# Editing a minibinder against a bacterial restriction enzyme domain protein

The target is a bacterial Type I restriction enzyme R protein N-terminal domain-containing protein.

Target sequence: MKYNHEKDMYSDVCKWLHQILESRFRDSKIEVHNLSEIHLARFISRQKIENLPPEWITWDIKVDVVGFVLRVNKPTLLAFVECKNSQLTLAHLSQILGYSRIVLPFLSFLLSPLGLSSSLSSLLQEYRRTDILEYYWEKGMIPRKIIVSKWNVESCNIDRNNIIGGSSL

Starting binder, 78 residues: KKLSIDELENILEGRVSGKISKKDFDKFLSGFSKSQRKRVKKLIKKGQKLKSKYSKKEFEKKNDIPYISADFIVDIIN

A model of the two together, with the target as the first chain:
């Protein structure tokens, strides 16, 4: 099952991500936006979002869905979702991996209602190369990894039994 | 229903900073599994070690506690 237009997926994913973040960050203000057509830095500047690394002004990238966890007197946390209305490929992974290495969101998802291409599935599962999903490392901390999953259109949720990479909320 | 990540983060930061006593923190931890308690104690030890590397003003001004990221908290409670 897939969407007629990829933008229809963005709306459902925004609602899903907002619900997840809101349930786990009850003392924080949650904002989730479709930023597929707006550079992240431009959106941050326009909305006057605070508590970000000073290099945020250089983030001239477009990420399909971005979540912001706005906290009092603490760094703003970001969550990324890249949505594809086709099977997920290594090229799709490379795109969000690059974005995630630049911005260092605390969560980063790569989702498709059609799941993974056979090539990507083999690379991650058969050849066990989930190390390529890592986008942030610090000594003694759990590395941040892209979360790769099939998107269930009917339930508007990820399939928690079939996620690859990082841990979802 | 699930434990709030920001509430847990505040408790862990309080333990690292010393705002929460070991006694009160151990009472809080009594509700966790043995595995979760072990992971939490490792996290606190790492946080205390990192805190000692910064001036007190830098640590309190520049960043809240970067060594206690949401990633670690999510892994502990899931």
């Amino acid at each position: 099952m897939k969407y007629n237009h990829e933008k229809d997926m963005y709306s459902d994913v925004c609602k899903w991500l907002h619900q997840i973040l809101e349930s786990r960050f009850r003392d924080s203000k949650i904002e989730v936006h479709n930023l597929s057509e707006i550079h992240l830095a431009r959106f941050i500047s326009r909305q006057k979002i605070e508590n970000l690394p000073p290099e945020w002004i250089t983030w001239d990238i477009k990420v399909d869905v971005v979540g912001f966890v706005l906290r009092v007197n603490k760094p703003t946390l970001l969550a990324f979702v890249e949505c594809k209305n086709s099977q997920l490929t290594l090229a799709h992974l490379s795109q969000i991996l690059g974005y995630s290495r630049i911005v260092l969101p605390f969560l980063s998802f790569l989702l498709s209602p059609l799941g993974l291409s056979s090539s990507l599935s083999s690379l991650l599962q058969e050849y066990r190369r989930t190390d390529i999903l890592e986008y942030y490392w610090e000594k003694g901390m759990i590395p941040r990894k892209i979360i790769v999953s099939k998107w269930n259109v009917e339930s508007c949720n990820i399939d928690r039994n079939n996620i690859i990479g990082g841990s979802s909320l | 229903k699930k434990l709030s990540i920001d509430e847990l983060e505040n408790i862990l930061e309080g333990r690292v900073s010393g705002k929460i006593s070991k006694k009160d923190f151990d009472k809080f931890l009594s509700g966790f599994s043995k595995s979760q308690r072990k992971r939490v104690k490792k996290l606190i030890k790492k946080g205390q070690k990192l805190k000692s590397k910064y001036s007190k003003k830098e640590f309190e001004k520049k960043n809240d506690i970067p060594y206690i990221s949401a990633d670690f908290i999510v892994d502990i409670i899931n």

All structures and effects on binding here are computed, not measured, and reflect how a structure prediction model judges the interface.

## 1. Ile5Val + Glu7Gly + Phe72Leu

The modelled interaction gets weaker than in the starting design, our first incumbent. There, binder Ile5 shares a backbone hydrogen bond with target Arg24 and rests against Arg24, Phe25 and Leu169. Binder Glu7 lies near the similarly charged target Asp27, and binder Phe72 touches target Met141. Glycine removes a possible repulsion but may loosen the first helix. The variant cannot be placed reliably, so its contacts are unknown.

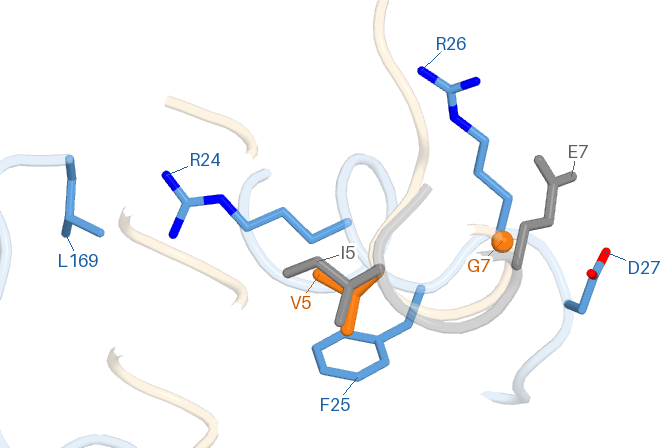
Ile5Val and Glu7Gly near target Arg24, Phe25 and Asp27, with old side chains gray, new ones orange and target residues blue. Here and below, any dashes link polar atoms that lie close in one sampled model; only those that persist from model to model count as bonds in the text.

## 2. Asp75Lys

This single edit is inferior by the score. The incumbent's Asp75, in helix 5, leans on target Ile142. The model finds no dependable arrangement with lysine, whose length or positive charge may suit this spot poorly.

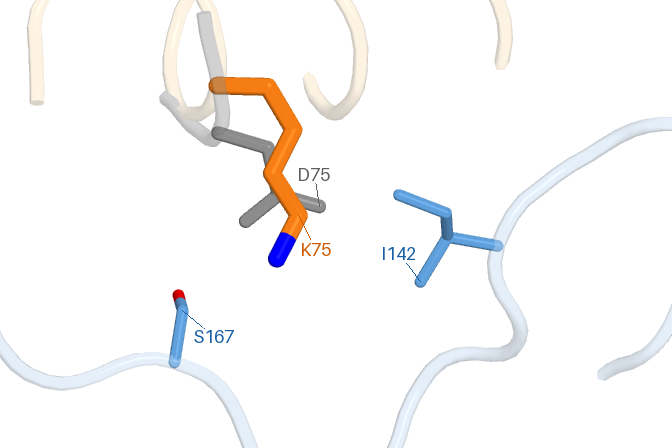
Asp75Lys beside target Ile142 and Ser167.

## 3. Ala70Ile + Phe72Leu + Ile77Lys

Predicted binding weakens, and the docking is uncertain. In the incumbent, these helix 5 residues meet target Phe106, Met141 and Arg24, respectively. A lysine beside that arginine could be repelled, though the three edits cannot be judged separately.

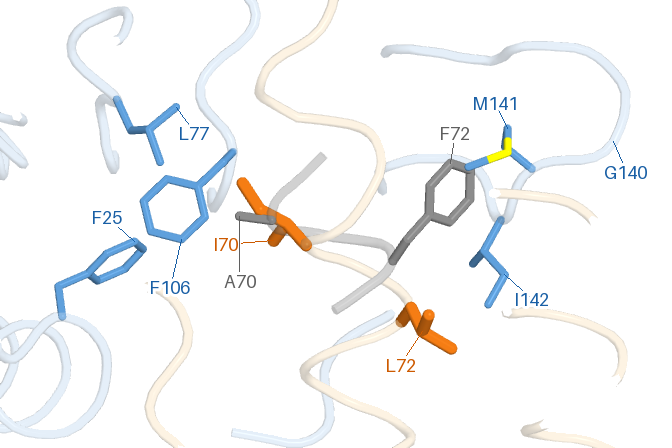
Ala70Ile and Phe72Leu with target Phe25, Leu77, Phe106 and Met141.

## 4. Tyr67Arg + Ser69Glu + Val74Leu + Asp75Glu

The score puts this variant below the incumbent. The binder's loop residues Tyr67 and Ser69 only graze target Met141, while its Val74 and Asp75 contact target Leu169 and Ile142. Two new charges and two longer side chains might disturb that fit, but there is no trustworthy complex to check.

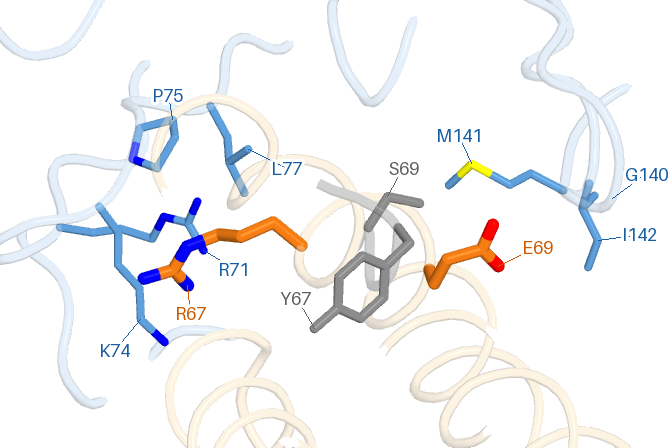
Tyr67Arg and Ser69Glu, overlaid on the incumbent's pose, near target Pro75, Leu77 and Met141.

## 5. Ser4Ile + Lys46Tyr + Phe72Tyr + Ile77Asp

The result is a weaker modelled interaction. The original binder residues lie against target Arg26, Gly140, Met141 and Arg24, in that order. Serine just ahead of a helix often caps it, which isoleucine cannot do. That is only one possible cost, since the variant's position is unresolved.

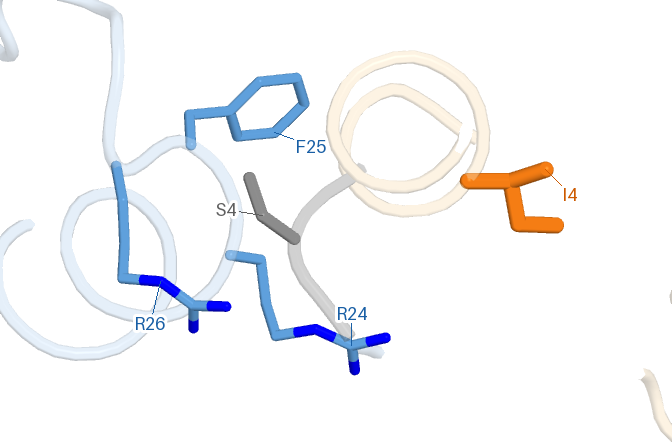
Ser4Ile, superimposed on the incumbent's pose, with target Arg24, Phe25 and Arg26.

## 6. Asp6Asn + Lys46Thr

This pair is inferior by the score and gives no reliable docking. Binder Asp6 touches target Phe25 and hydrogen-bonds to Ser28 and the backbone of Asp27 and Ser28. Asparagine removes the charge conflict with target Asp27, but may accept those bonds less well. Threonine also shortens the binder side chain that reaches target Gly140.

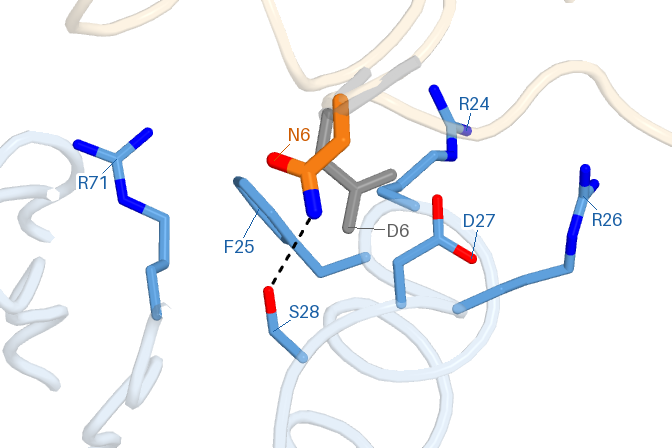
Asp6Asn beside the target stretch from Arg24 to Ser28.

## 7. Ile65His

The modelled interaction is essentially unchanged. Binder Ile65 sits in a loop without lasting target contact, so it plausibly has little to lose. The histidine variant's placement is uncertain, and the starting design remains the incumbent.

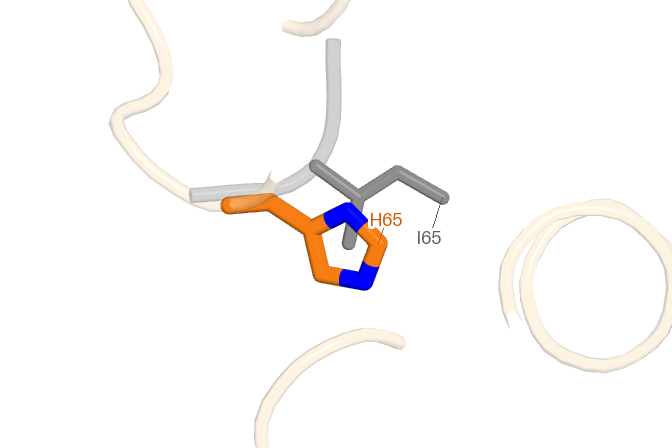
Ile65His, with no target residue near enough to draw.

## 8. Glu7Ala + Glu9Asn

Together these edits weaken the predicted interaction. Alanine takes a negative charge away from target Asp27, but asparagine cannot reproduce the salt bridges from binder Glu9 to target Arg71 and Lys74. Losing them is a plausible cause, although the variant's contacts cannot be read with confidence.

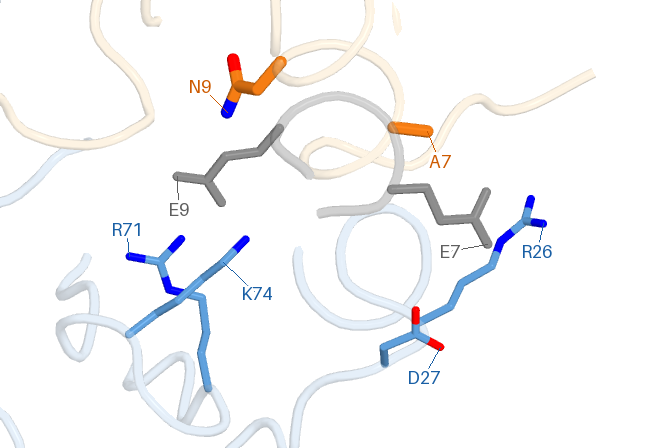
Glu9Asn and Glu7Ala with target Arg26, Asp27, Arg71 and Lys74.

## 9. Ile5Leu + Glu9Gly + Asp71Glu + Asp75Glu

By the score, the variant is inferior. Glycine discards binder Glu9's salt bridges, and leucine reshapes the side chain facing target Phe25. The glutamates lengthen the binder's Asp71, which pairs with target Arg144, and its Asp75, which meets target Ile142. No clear binding arrangement emerges to show which matters.

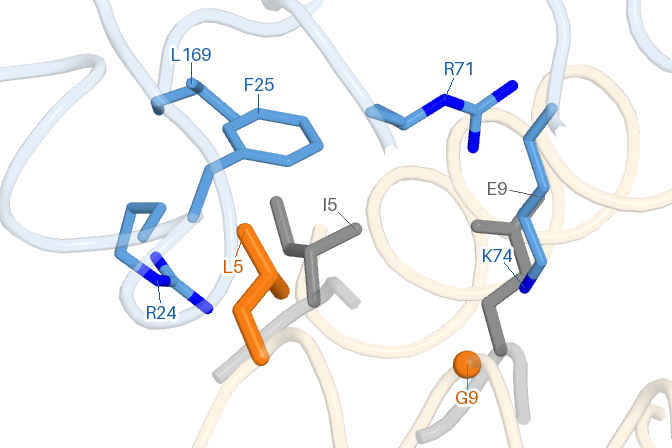
Ile5Leu and Glu9Gly, laid over the incumbent's pose, near target Arg24, Phe25, Arg71 and Lys74.

## 10. Lys2Arg + Leu3Phe + Ile5Asn + Glu9Ile

The modelled interaction weakens, with the binder's placement in doubt. The incumbent's Lys2, Leu3 and Ile5 make backbone hydrogen bonds with target Arg24 and Arg26. These edits may mismatch the surrounding chemistry, putting a polar group where isoleucine meets target Phe25 and a hydrophobic one where glutamate meets two positive charges.

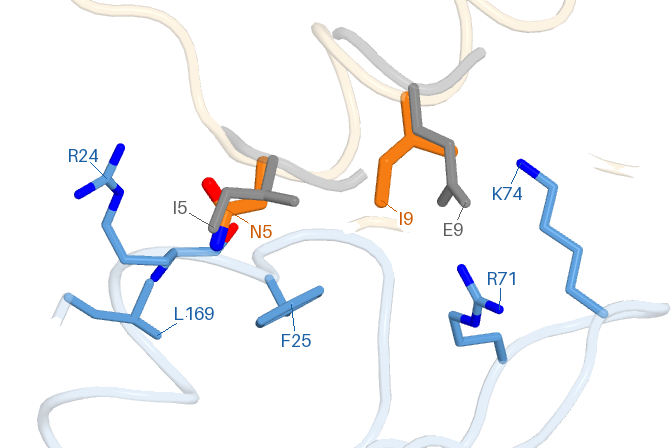
Ile5Asn and Glu9Ile, overlaid on the incumbent's pose, with target Phe25, Arg71, Lys74 and Leu169.

## 11. Val40Leu + Asp64Ala + Phe72Gln

The modelled interaction gets stronger, and this variant becomes the incumbent. Binder Gln72 keeps the contact with target Met141 and adds a hydrogen bond to the backbone of Ile142, something phenylalanine's side chain cannot offer. Binder Ala64 brushes target Pro75, while position 40 still has no consistent target contact.

In helix 3, binder Leu43 and Lys46 now reach target Met141, and Lys46 forms a salt bridge with target Glu138. The glutamine may help seat this loop, but the credit belongs to the three edits as a set.

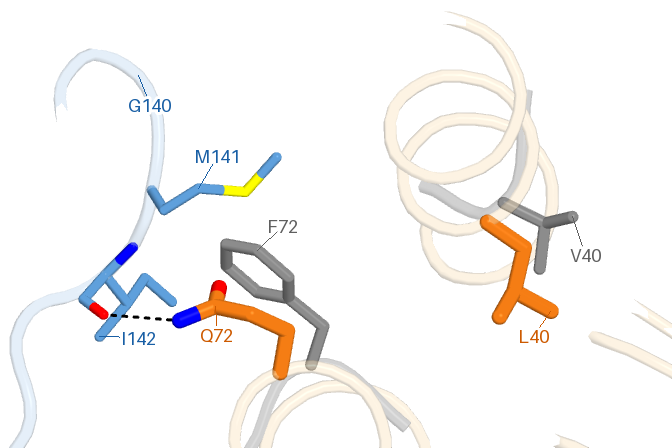
Phe72Gln and Val40Leu with target Gly140, Met141 and Ile142.

## 12. Ile5Tyr + Glu9Gln + Ala64Trp

This combination is inferior by the score, and the binder docks differently. Its position 5 leaves target Arg24 and Phe25, and the tyrosine instead meets Phe106, Glu138 and Met141, hydrogen-bonding to Glu138. Binder Gln9 and Trp64 have no persistent contacts, so the salt bridges from position 9 are gone. Added bulk and lost charge may both undermine the old arrangement.

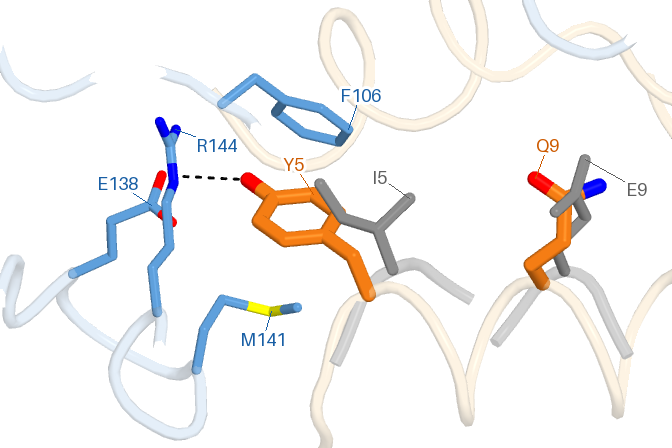
Ile5Tyr and Glu9Gln, with the old binder laid onto the new pose, and target Phe106, Glu138, Met141 and Arg144.

## 13. Ile5Val

On its own, this edit strengthens the modelled interaction and is carried forward. Binder Val5 retains isoleucine's backbone hydrogen bond to target Arg24 and its contacts with Arg24 and Phe25. Elsewhere, binder Lys42 gains contact with target Met141, and binder Asp75 with target Ser167.

The local contacts don't explain the gain, though one less carbon may let the binder settle better. Variant 1 carried the same edit, so its setback probably came from the companion edits or the earlier background.

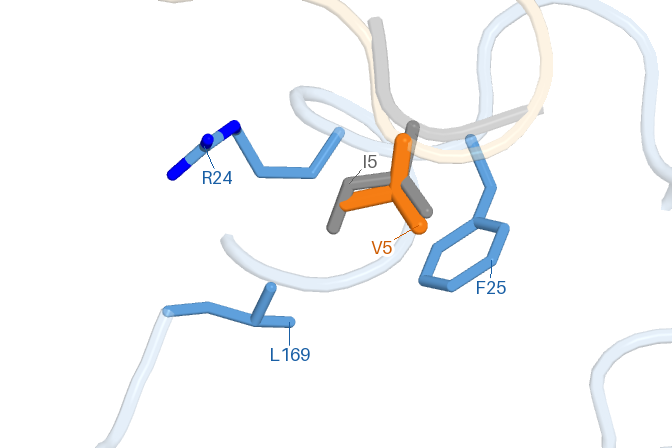
Ile5Val beside target Arg24, Phe25 and Leu169.

## 14. Phe59Leu + Ser69Asp + Ala70Val + Asp75Asn

The variant is superior by the score and takes over as incumbent. Binder Ala70 touched only target Leu77, whereas valine also reaches Phe25 and Phe106, plausibly filling a hydrophobic patch. Binder Asn75 preserves the contact with target Ile142 and the hydrogen bond to Ser167 without a charge.

The set wins despite placing binder Asp69 near the negative target Glu138 and separating binder Leu43 from target Met141. Binder position 59 remains outside the interface.

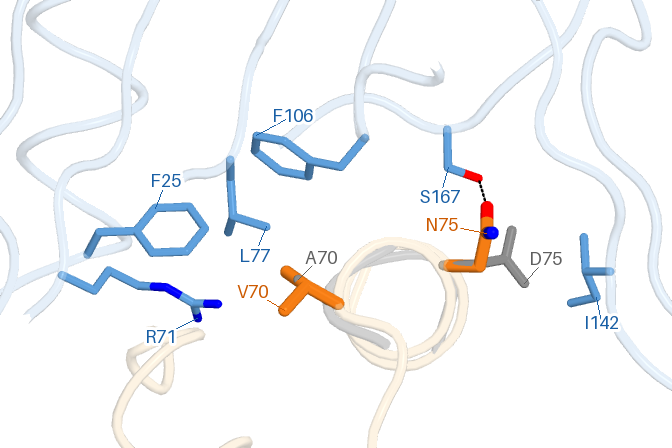
Ala70Val and Asp75Asn among target Phe25, Leu77, Phe106, Ile142 and Ser167.

## 15. Asn63Gln + Asp71Tyr

Predicted binding grows stronger, and both edits join the incumbent. Binder Tyr71 gives up aspartate's salt bridge with target Arg144, but lies against Leu107, Arg144 and Ser167 and hydrogen-bonds to the Ser167 backbone. Binder Asp69 takes over the salt bridge, so the ring may be adding contact at little electrostatic cost.

Binder Leu43 returns to target Met141, and binder Ala64 settles against target Pro75. The binder loses its faint contacts at position 63 and a hydrogen bond from its Asn78 to the backbone of target Ser168.

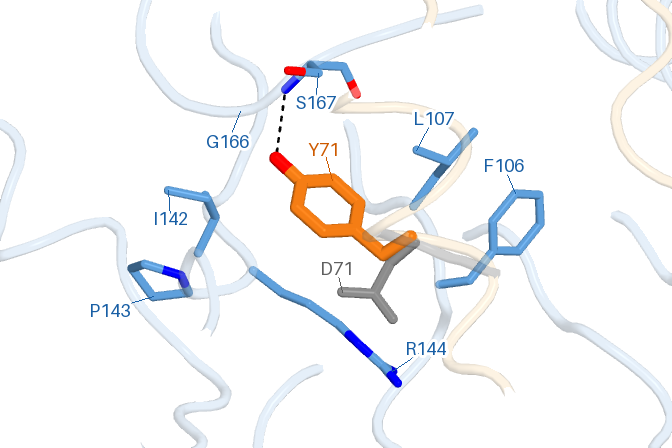
Asp71Tyr with target Leu107, Arg144 and Ser167.

## 16. Lys46Arg + Ala64Gly

The score hardly separates this variant from the incumbent, which stays. Binder Arg46 keeps lysine's salt bridge to target Glu138 and contact with Met141, and binder Gln72 gains contact with target Ile142. Glycine forfeits alanine's contacts with target Asn51, Lys74 and Pro75. These changes may be minor, or they may cancel.

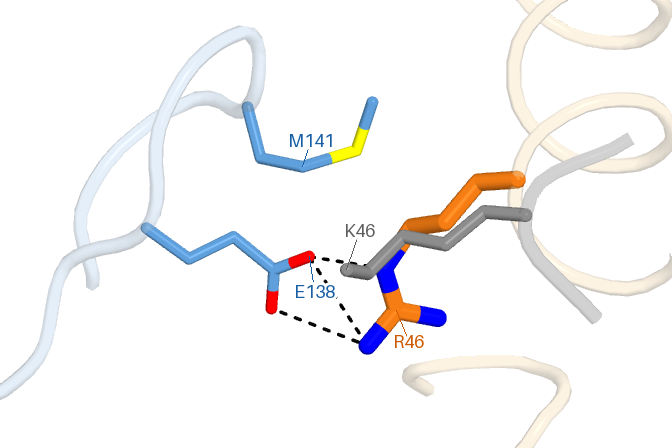
Lys46Arg beside target Glu138 and Met141.

## 17. Leu43Asp + Tyr71Leu

The modelled interaction becomes far weaker, and the binder shifts. Its Asp43 loses target Met141, a poor partner for a charged group, and its Leu71 keeps none of tyrosine's contacts. Binder Lys42 also lets go of target Gly140 and Met141.

A new salt bridge from binder Lys62 to target Glu138 and a hydrogen bond from binder Gln63 to the target Val103 backbone do not compensate. One or both edited positions probably anchor the complex.

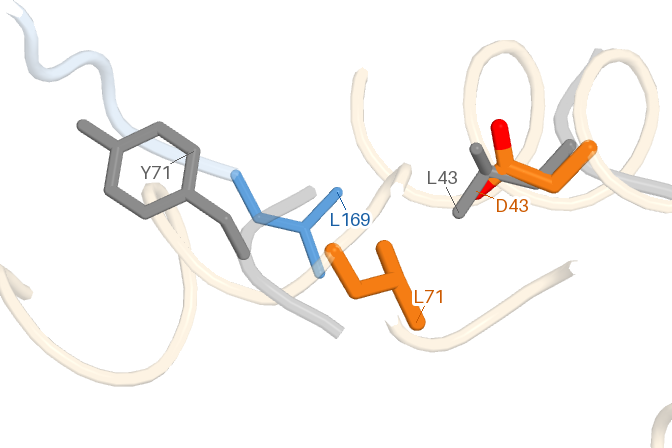
Tyr71Leu and Leu43Asp, with the old binder laid onto the new pose, and target Leu169.

## 18. Lys42Thr + Val74Thr + Asn78Phe

These edits prove inferior by the score. Binder Thr42 loses lysine's hydrogen bond to the target Gly140 backbone and only skims Met141. Binder Val74 nestled against target Phe106, Ser167 and Leu169, but the more polar threonine just grazes Phe106 and Ser168.

Binder Phe78 touches target Arg24, Ser168 and Leu169 but sacrifices the hydrogen bond to Arg24. Binder Tyr71 swaps target Ser167 for Pro143. The losses apparently outweigh the new contacts.

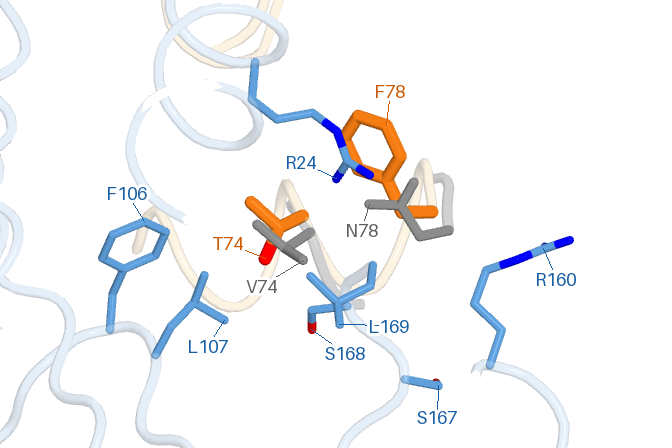
Asn78Phe and Val74Thr with target Arg24, Phe106, Ser168 and Leu169.

## What the predictions favor

The best design is variant 15, which includes the edits from variants 11, 13 and 14. Its modelled interaction is far stronger than the starting design's, and its interface is predicted with confidence.

Final binder: KKLSVDELENILEGRVSGKISKKDFDKFLSGFSKSQRKRLKKLIKKGQKLKSKYSKKELEKKQAIPYIDVYQIVNIIN

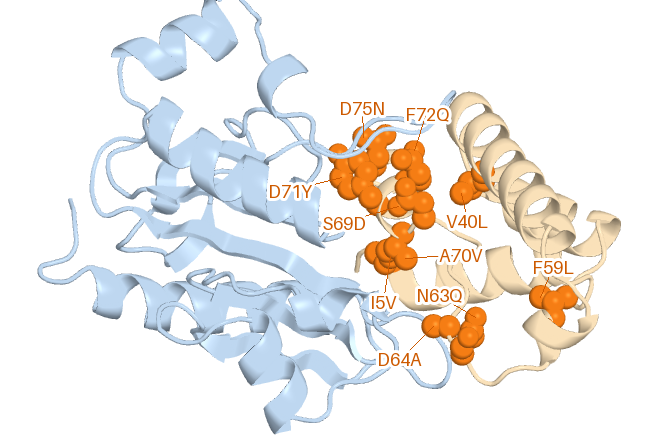
The final complex, with the target pale blue, the binder pale orange and side chains that differ from the start as orange spheres.

At the binder's N-terminus, the predictions favor keeping the backbone hydrogen bonds to target Arg24 and Arg26, with a compact valine at position 5. Binder Asp6 bonds to the target loop around Ser28, while binder Glu9, Asn10 and Glu13 engage target Lys74, with Glu9 also reaching Arg71.

In binder helix 3, they favor hydrophobic Leu43 against target Met141, long Lys42 reaching target Gly140, and a positive charge at 46 for target Glu138.

Around helix 5, they favor valines at binder positions 70 and 74 against target Phe106, tyrosine at 71, and an acid at 69 for target Arg144. Neutral amides at binder positions 72, 75 and 78 supply hydrogen bonds to target Ile142, Ser167 and Arg24.

Most edits were tested in groups, and only valine at 5 is isolated as a predicted gain. The predictions argue against lysine at 75 and, less directly, against removing the charge at 9, adding bulk at 5, putting an acid at 43, replacing the ring at 71, or using threonine at 42 and 74.